The target is a bacterial transposase IS200-like domain-containing protein.

Target sequence: MREPLAYFLTWRTFGTWLHGDDRGSVDRKHKTFGSPLLSPEPAFVQRNRNRMSGPAVVLNQRQRHLVDAAIRERCRHAGWVLLALNVRTNHVHAVVAASEPAEQVMVSLKAWATRRLRDDGVAAGKIWARHGSTRYIWDEAGLENTCLYVTDLQDDPPA

Starting minibinder sequence: MENLTREELIELAEKYLSEINSGIKDSLPSEDVPLTPRMREIIAIGLRIAARRVERKRERERER

Co-folded model of the target and the binder:
Amino acid sequence: MREPLAYFLTWRTFGTWLHGDDRGSVDRKHKTFGSPLLSPEPAFVQRNRNRMSGPAVVLNQRQRHLVDAAIRERCRHAGWVLLALNVRTNHVHAVVAASEPAEQVMVSLKAWATRRLRDDGVAAGKIWARHGSTRYIWDEAGLENTCLYVTDLQDDPPA
Amino acid sequence: MENLTREELIELAEKYLSEINSGIKDSLPSEDVPLTPRMREIIAIGLRIAARRVERKRERERER
Repeated sequence: MREPLAYFLTWRTFGTWLHGDDRGSVDRKHKTFGSPLLSPEPAFVQRNRNRMSGPAVVLNQRQRHLVDAAIRERCRHAGWVLLALNVRTNHVHAVVAASEPAEQVMVSLKAWATRRLRDDGVAAGKIWARHGSTRYIWDEAGLENTCLYVTDLQDDPPA
Repeated sequence: MENLTREELIELAEKYLSEINSGIKDSLPSEDVPLTPRMREIIAIGLRIAARRVERKRERERER
């Protein structure tokens, strides 16, 4: 059985994609005015958020630092090689080499990040979305391209 | 050619990785966990990638 060199892991914070989806319809209704001086969130978006077992999670700078540190600590403790890491306001990208299955690695990183955030006072409730992406990296070229994407070429602005 | 010790791997990682935000130095297993041949291979690949990124960064700085 062939083993990949590393895993490319992506997961998101709870609830952040629902907010982005509603913005398009609101923007269309106010496109002519060019000013979204309305309440930032329509009642529909607010109701959906309440139904999802808590508010959407957006990581501030301190929380991103804590998540970053927790992931590095977990990899060191588990003997996993962390090749690249980027913690943003609403998602995490990590490139990790491990012998354990990719989903197990991702679940473990989420759990350690959650514990550090809870120790810092983040309230009970969901922090991470239920799913994520796991992709296999099979060769050195793929590893280099993915690490570059994670650290250097991701052009999304912080929220 | 190079049969690096754990300390030498850490030192080399620090030299290259302080210039680019990589987690390889922080993720080397503790002294109590032996480095397997596969782990050494993956670390070596990561260090080669880091070295290329460091060299690219230095070239950009020389062009300024």

All structures and effects on binding described here are computed rather than measured, so they may be mistaken.

## Design 1: S27I + I45M

In the starting binder, Ser27 rests against the target's Leu82, while Ile45, on the third helix, packs against the target's Leu5 and Glu140.

Together, the replacements are expected to enhance affinity, and this design becomes the baseline. Met45 keeps the old contacts and also reaches Leu143, whereas Ile27 only grazes Val81, Leu82 and Leu83. The binder's Asp26 gains a salt bridge to Arg76, though hydrogen bonds to the target's Arg72 and Thr151 disappear. Methionine's longer reach may help, but neither replacement is tested alone.

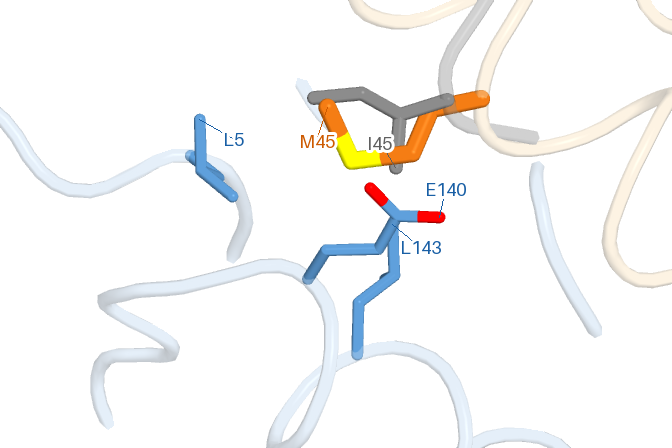
I45M, with the old side chain in gray, the new one in orange, and the target's Leu5, Glu140 and Leu143 in blue. Only one of the repeated predictions is pictured each time, with dashes for its possible hydrogen bonds; the discussion ignores those that don't recur across predictions.

## Design 2: E14K

Glu14, on the binder's first helix, has no lasting contact with the target.

Reversing its charge is expected to leave affinity about the same, so the baseline stays. Lysine finds no partner either, which probably explains the indifference.

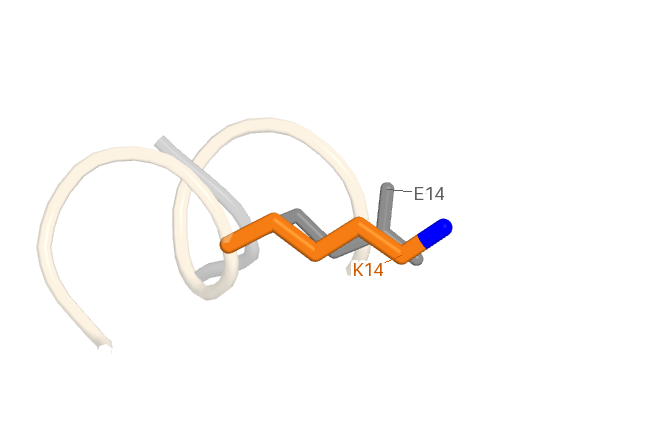
E14K, with no target residue near enough to draw.

## Design 3: M39L + R52A

Both positions lie on the binder's third helix. Met39 brushes the target's Gly79, and Arg52 forms salt bridges with its Glu140 and Glu144.

This pair is expected to reduce affinity and is dropped. The binder cannot be placed reliably, so its new contacts are unknown. Alanine cannot form salt bridges, but the leucine could also be responsible.

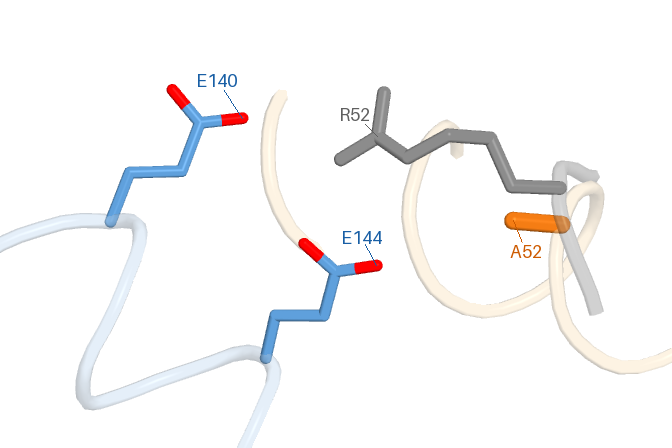
R52A, shown with the target's Glu140 and Glu144.

## Design 4: S30D + A51M

The binder's Ser30, in a loop, hydrogen-bonds to the backbone of the target's Arg76. Ala51, on the third helix, makes no regular contact.

Predicted affinity improves, and both replacements join the baseline. Asp30 retains the backbone-to-backbone bond, packs against Arg76 and forms a salt bridge with it. Met51 stays clear of the target. The new charge pair is the likelier explanation, although the effects are not separated.

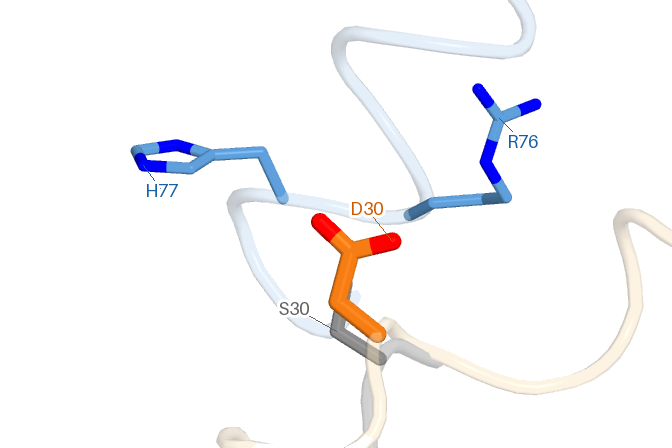
S30D beside the target's Arg76 and His77.

## Design 5: P29L

Pro29, in the binder's second helix, now only skims the target's Arg76 and Gly79.

Leucine here is expected to enhance affinity greatly, giving a new baseline. Yet Leu29 has no stable target contact. Instead, the binder's Asn21 gains hydrogen bonds to Asp68, Arg72 and the backbone of Leu85, while some bonds to Arg76 and Thr151 are lost. Proline restricts the backbone, so removing it may let the preceding segment settle differently.

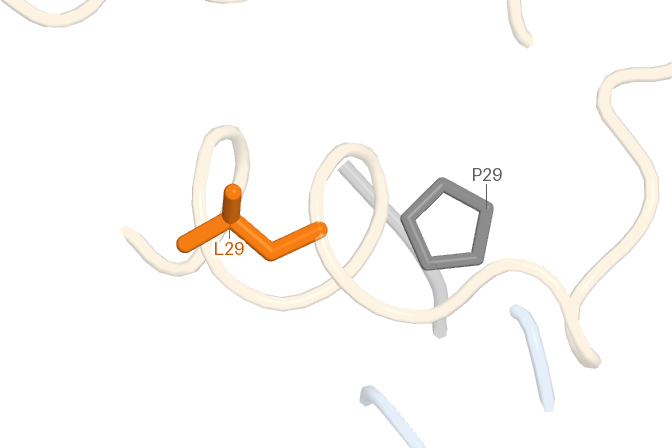
P29L, with the old binder laid onto the new pose and no target residue near enough to draw.

## Design 6: S22W

In a binder loop, Ser22 packs against the target's Leu83 and hydrogen-bonds through its backbone to Arg72.

Tryptophan is expected to reduce affinity and is not kept. It preserves those contacts, adds packing on Ala84 and Cys147, and hydrogen-bonds to Thr151. However, neighboring Asn21 loses its packing and backbone pairing with the target's Leu85. The bulky ring may gain its contacts by displacing more valuable ones.

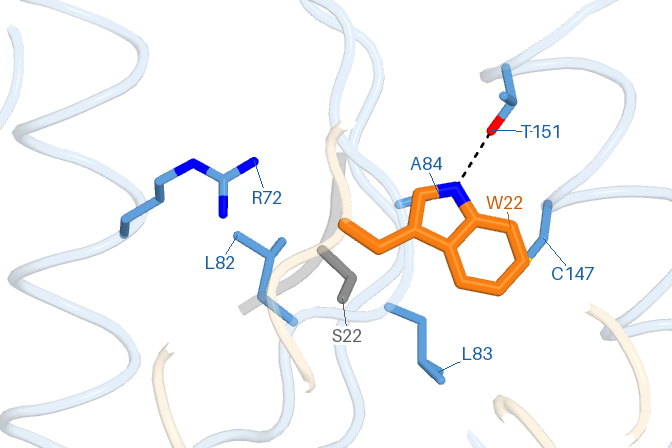
S22W among the target's Arg72, Leu82, Leu83, Ala84, Cys147 and Thr151.

## Design 7: V33L

Val33, in the loop before the binder's third helix, lightly touches the target's Arg76 and Gly79.

Little change in affinity is predicted, and valine stays. Leucine does pack against Gly79, but this peripheral contact appears to add little.

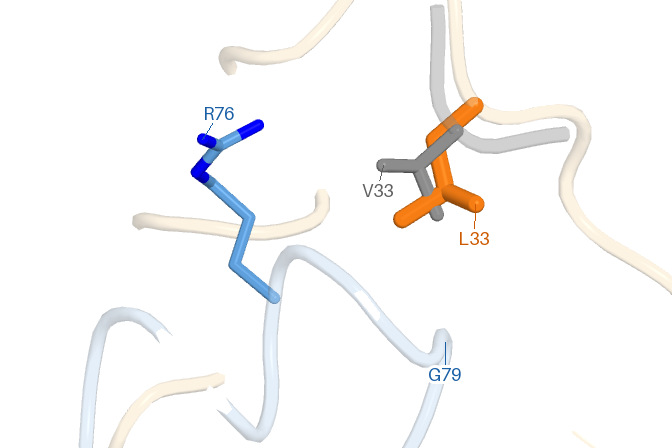
V33L near the target's Arg76 and Gly79.

## Design 8: M39L + R52K

In the current baseline, Met39 packs against the target's Gly79 and Val81, and Arg52 pairs with its Glu140 and Glu144.

The combination is expected to reduce affinity sharply and is discarded. Leu39 only grazes Val81, and Lys52 bridges to Glu144 alone. The binder's Ile27 also shifts from Val81 to Gly79, and Asp30 loses its hold on Arg76. The disturbance spreads beyond the replaced residues, and this design cannot show which replacement causes it.

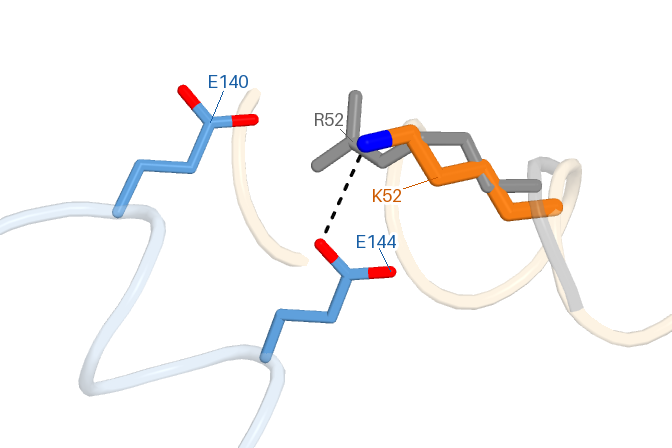
R52K with the target's Glu140 and Glu144.

## Design 9: V33T

This replacement puts a similarly sized polar residue in place of the binder's Val33, with its faint contacts to the target's Arg76 and Gly79.

Affinity is expected to hold steady, and the baseline stands. Thr33 makes no persistent contact, and some nearby packing on Arg76 and Gly79 fades. As with leucine, the position seems too marginal to matter much.

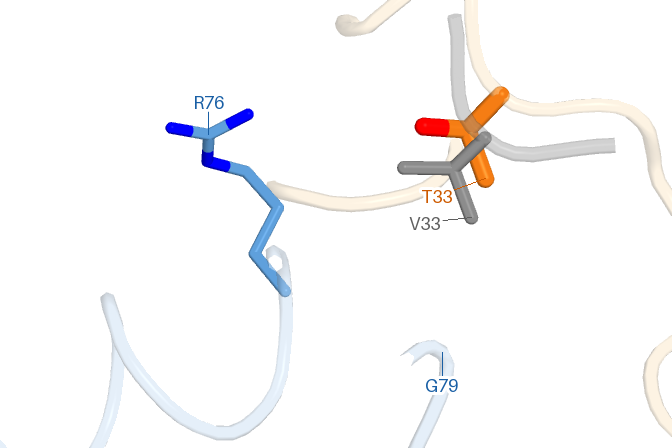
V33T near the target's Arg76 and Gly79.

## Design 10: I42V + R53K

On the binder's third helix, Ile42 sits against the target's hydrophobic Leu5, Val81, Leu83 and Ala97. Arg53 packs on Leu148 and forms a salt bridge with Asp152.

The pair makes no clear difference to predicted affinity and is not adopted. Lys53 keeps arginine's contacts. The smaller Val42 no longer reaches Leu5, but the binder's Arg38 now packs there, perhaps compensating.

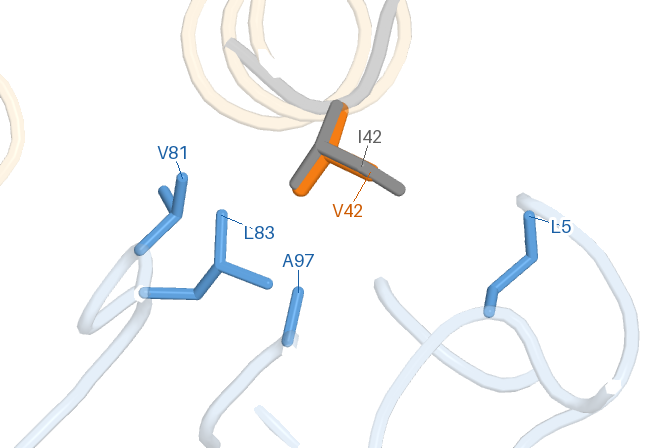
I42V against the target's Leu5, Val81, Leu83 and Ala97.

## Design 11: I42F

Here an aromatic ring replaces the binder's Ile42 in the same patch of target Leu5, Val81, Leu83 and Ala97.

The expected result is reduced affinity, so isoleucine stays. Phe42 touches Val81, Ala97 and Ala98 but loses Leu5 and Leu83. The binder's Arg38 also gives up its hydrogen bond to the Pro4 backbone, and Met39 leaves Val81. The patch seems to suit a compact, branched side chain better than a large ring.

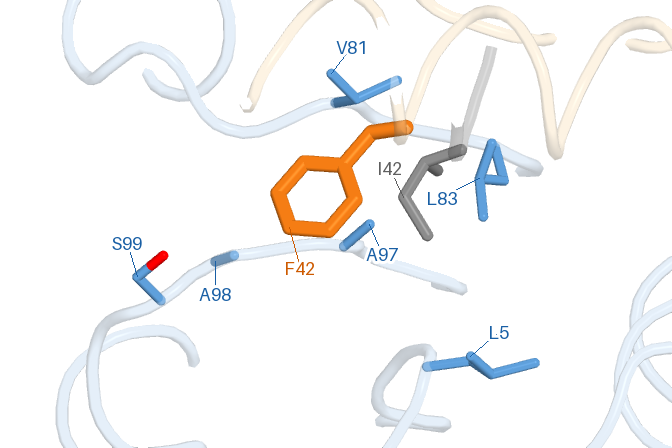
I42F with the target's Leu5, Val81, Leu83, Ala97, Ala98 and Ser99.

## Design 12: N21D + R56E

The binder's Asn21 hydrogen-bonds to the target's Asp68, Arg72 and Leu85 backbone. Arg56, late in the third helix, forms a salt bridge with Glu144.

These replacements are expected to reduce affinity, and neither is retained. Asp21 keeps the backbone pairing and gains a salt bridge to Arg72, but places its negative charge beside Asp68. Glu56 loses contact with the target. Repulsion, the missing salt bridge or both could account for the decline.

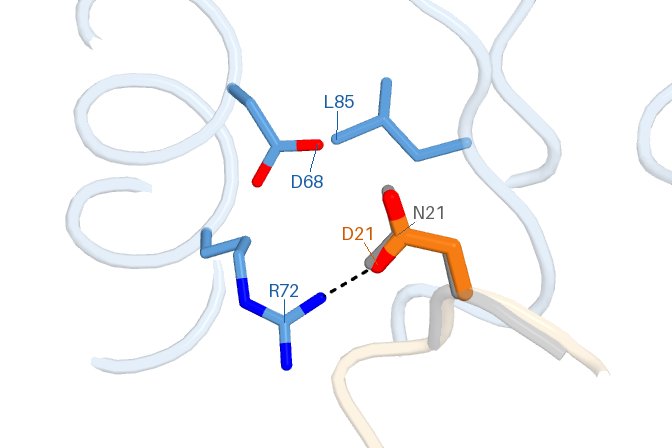
N21D with the target's Asp68, Arg72 and Leu85.

## Design 13: R53K

This replacement now appears alone, at the binder arginine that touches the target's Leu148 and Asp152.

Predicted affinity is essentially unchanged, as is the baseline. Lysine reproduces the packing and the salt bridge, as befits another long, positive side chain.

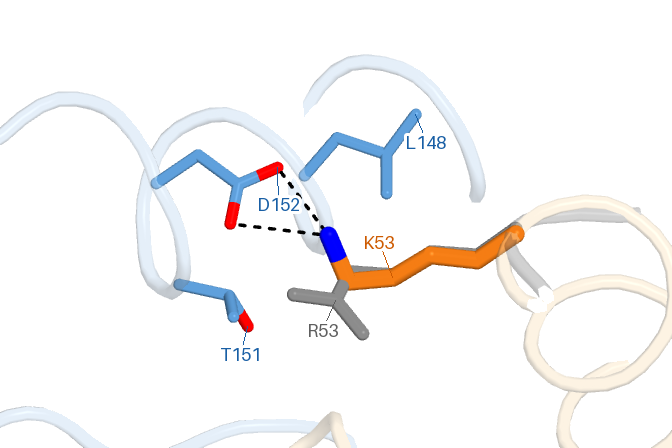
R53K near the target's Leu148, Thr151 and Asp152.

## Design 14: R52K

The binder's Arg52, partner to the target's Glu140 and Glu144, is replaced while Met39 stays in place.

No appreciable effect on affinity is expected, and arginine remains. Lys52 loses Glu140 but packs and pairs with Glu144, which seems sufficient. The large predicted loss in design 8 therefore points to M39L, alone or in combination with R52K.

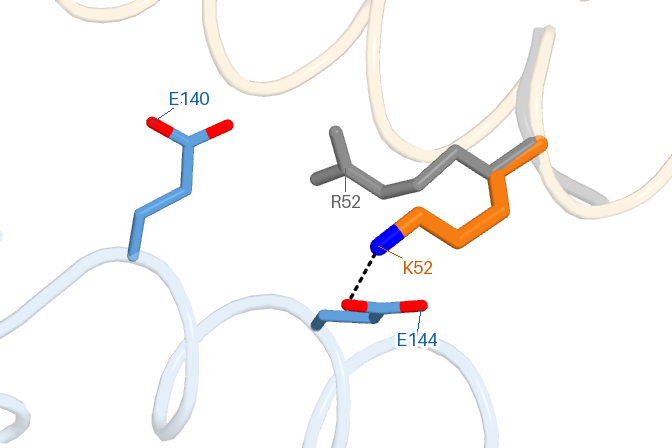
R52K beside the target's Glu140 and Glu144.

## Design 15: R53E

This replacement reverses the charge of the binder's Arg53, which lies on the target's Leu148 and pairs with Asp152.

Affinity is expected to stay about level, and the baseline is kept. Glu53 still packs on Leu148, but now sits near a like charge in Asp152. The original salt bridge apparently contributes little, and the packing shared by arginine, lysine and glutamate may matter more.

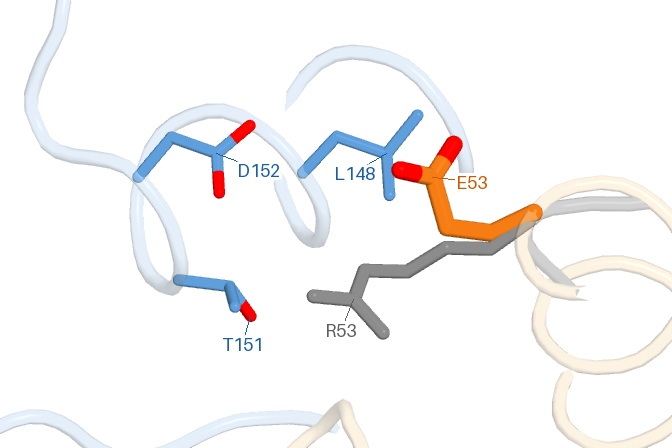
R53E near the target's Leu148, Thr151 and Asp152.

## Design 16: S22G

Glycine removes the side chain of the binder's Ser22, the loop residue touching the target's Leu83 and Arg72.

This is expected to reduce affinity, so serine is retained. The backbone bond to Arg72 survives, but the Leu83 packing goes, and the binder's Asn21 loses its bond to Asp68 and its packing on Leu85. Glycine may leave the loop too flexible. Like tryptophan, it unsettles Asn21, suggesting that serine helps position its neighbor.

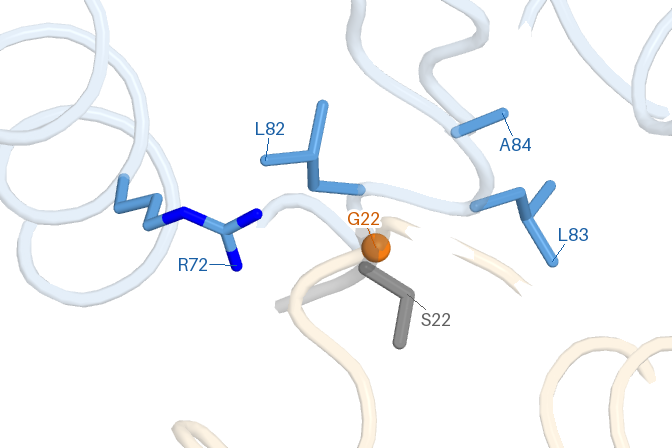
S22G with the target's Arg72, Leu82, Leu83 and Ala84.

## Design 17: M39T

Threonine replaces the binder's Met39, which packs against the target's Gly79 and Val81.

The prediction is for similar affinity, and the baseline stands. Thr39 only brushes Val81, and the binder's Ile27 moves from Val81 to Gly79. Both changes also occur in design 8, so they do not explain the poor showing of the designs containing Leu39.

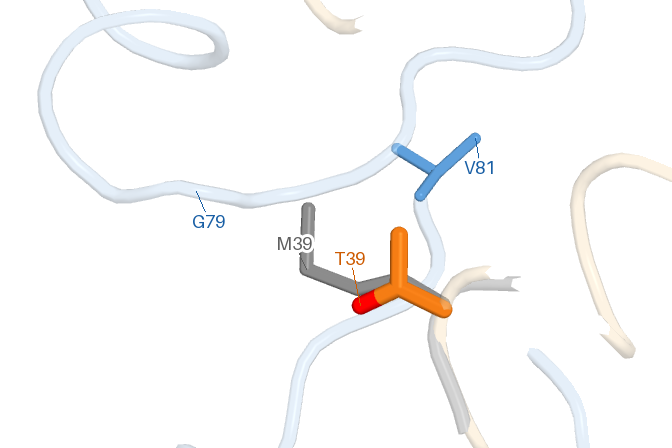
M39T near the target's Gly79 and Val81.

## The final binder and what the target wants

The best is design 5, carrying S27I + P29L + S30D + I45M + A51M. It is expected to bind far more strongly than the starting binder, with a confidently modelled interface.

Final sequence: MENLTREELIELAEKYLSEINSGIKDILLDEDVPLTPRMREIIAMGLRIAMRRVERKRERERER

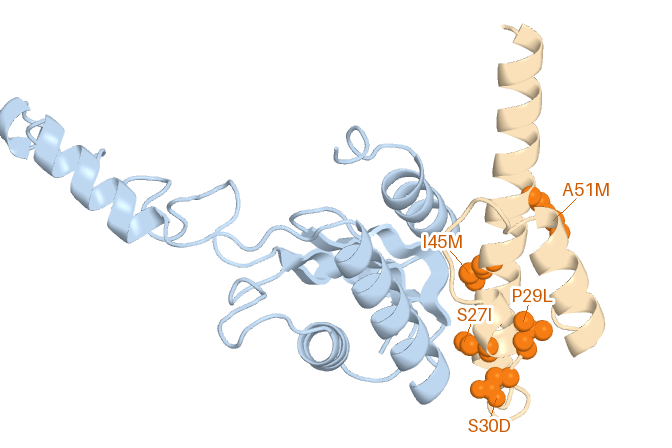
The final complex, with the target in pale blue, the binder in pale orange and side chains that differ from the start as orange spheres.

The predictions favor a binder that grips the target in adjoining regions. In the first, the binder's Asn21, Ser22 and Gly23 hydrogen-bond to Asp68, Arg72 and the strand from Leu82 to Leu85. Neutral asparagine appears to suit position 21, between opposite charges, and small serine suits position 22. The binder's Asp26 and Asp30 complement the target's Arg72 and Arg76, and leucine is strongly preferred over proline at 29, apparently through an indirect effect.

In the second, the binder's third helix lays Ile42, Ile43, Met45 and Ile49 over the target's Leu5, Val81, Leu83, Ala97 and Leu143. Position 42 favors a compact, branched hydrophobic residue. The binder's Arg48, Arg52 and Arg56 meet the acidic Glu140 and Glu144, with lysine also acceptable at 52. Positions 14, 33 and 53 tolerate the replacements tried.

The predictions argue against tryptophan or glycine at 22 and phenylalanine at 42. They also counsel caution with M39L, R52A, N21D and R56E, each seen only in unfavorable pairs.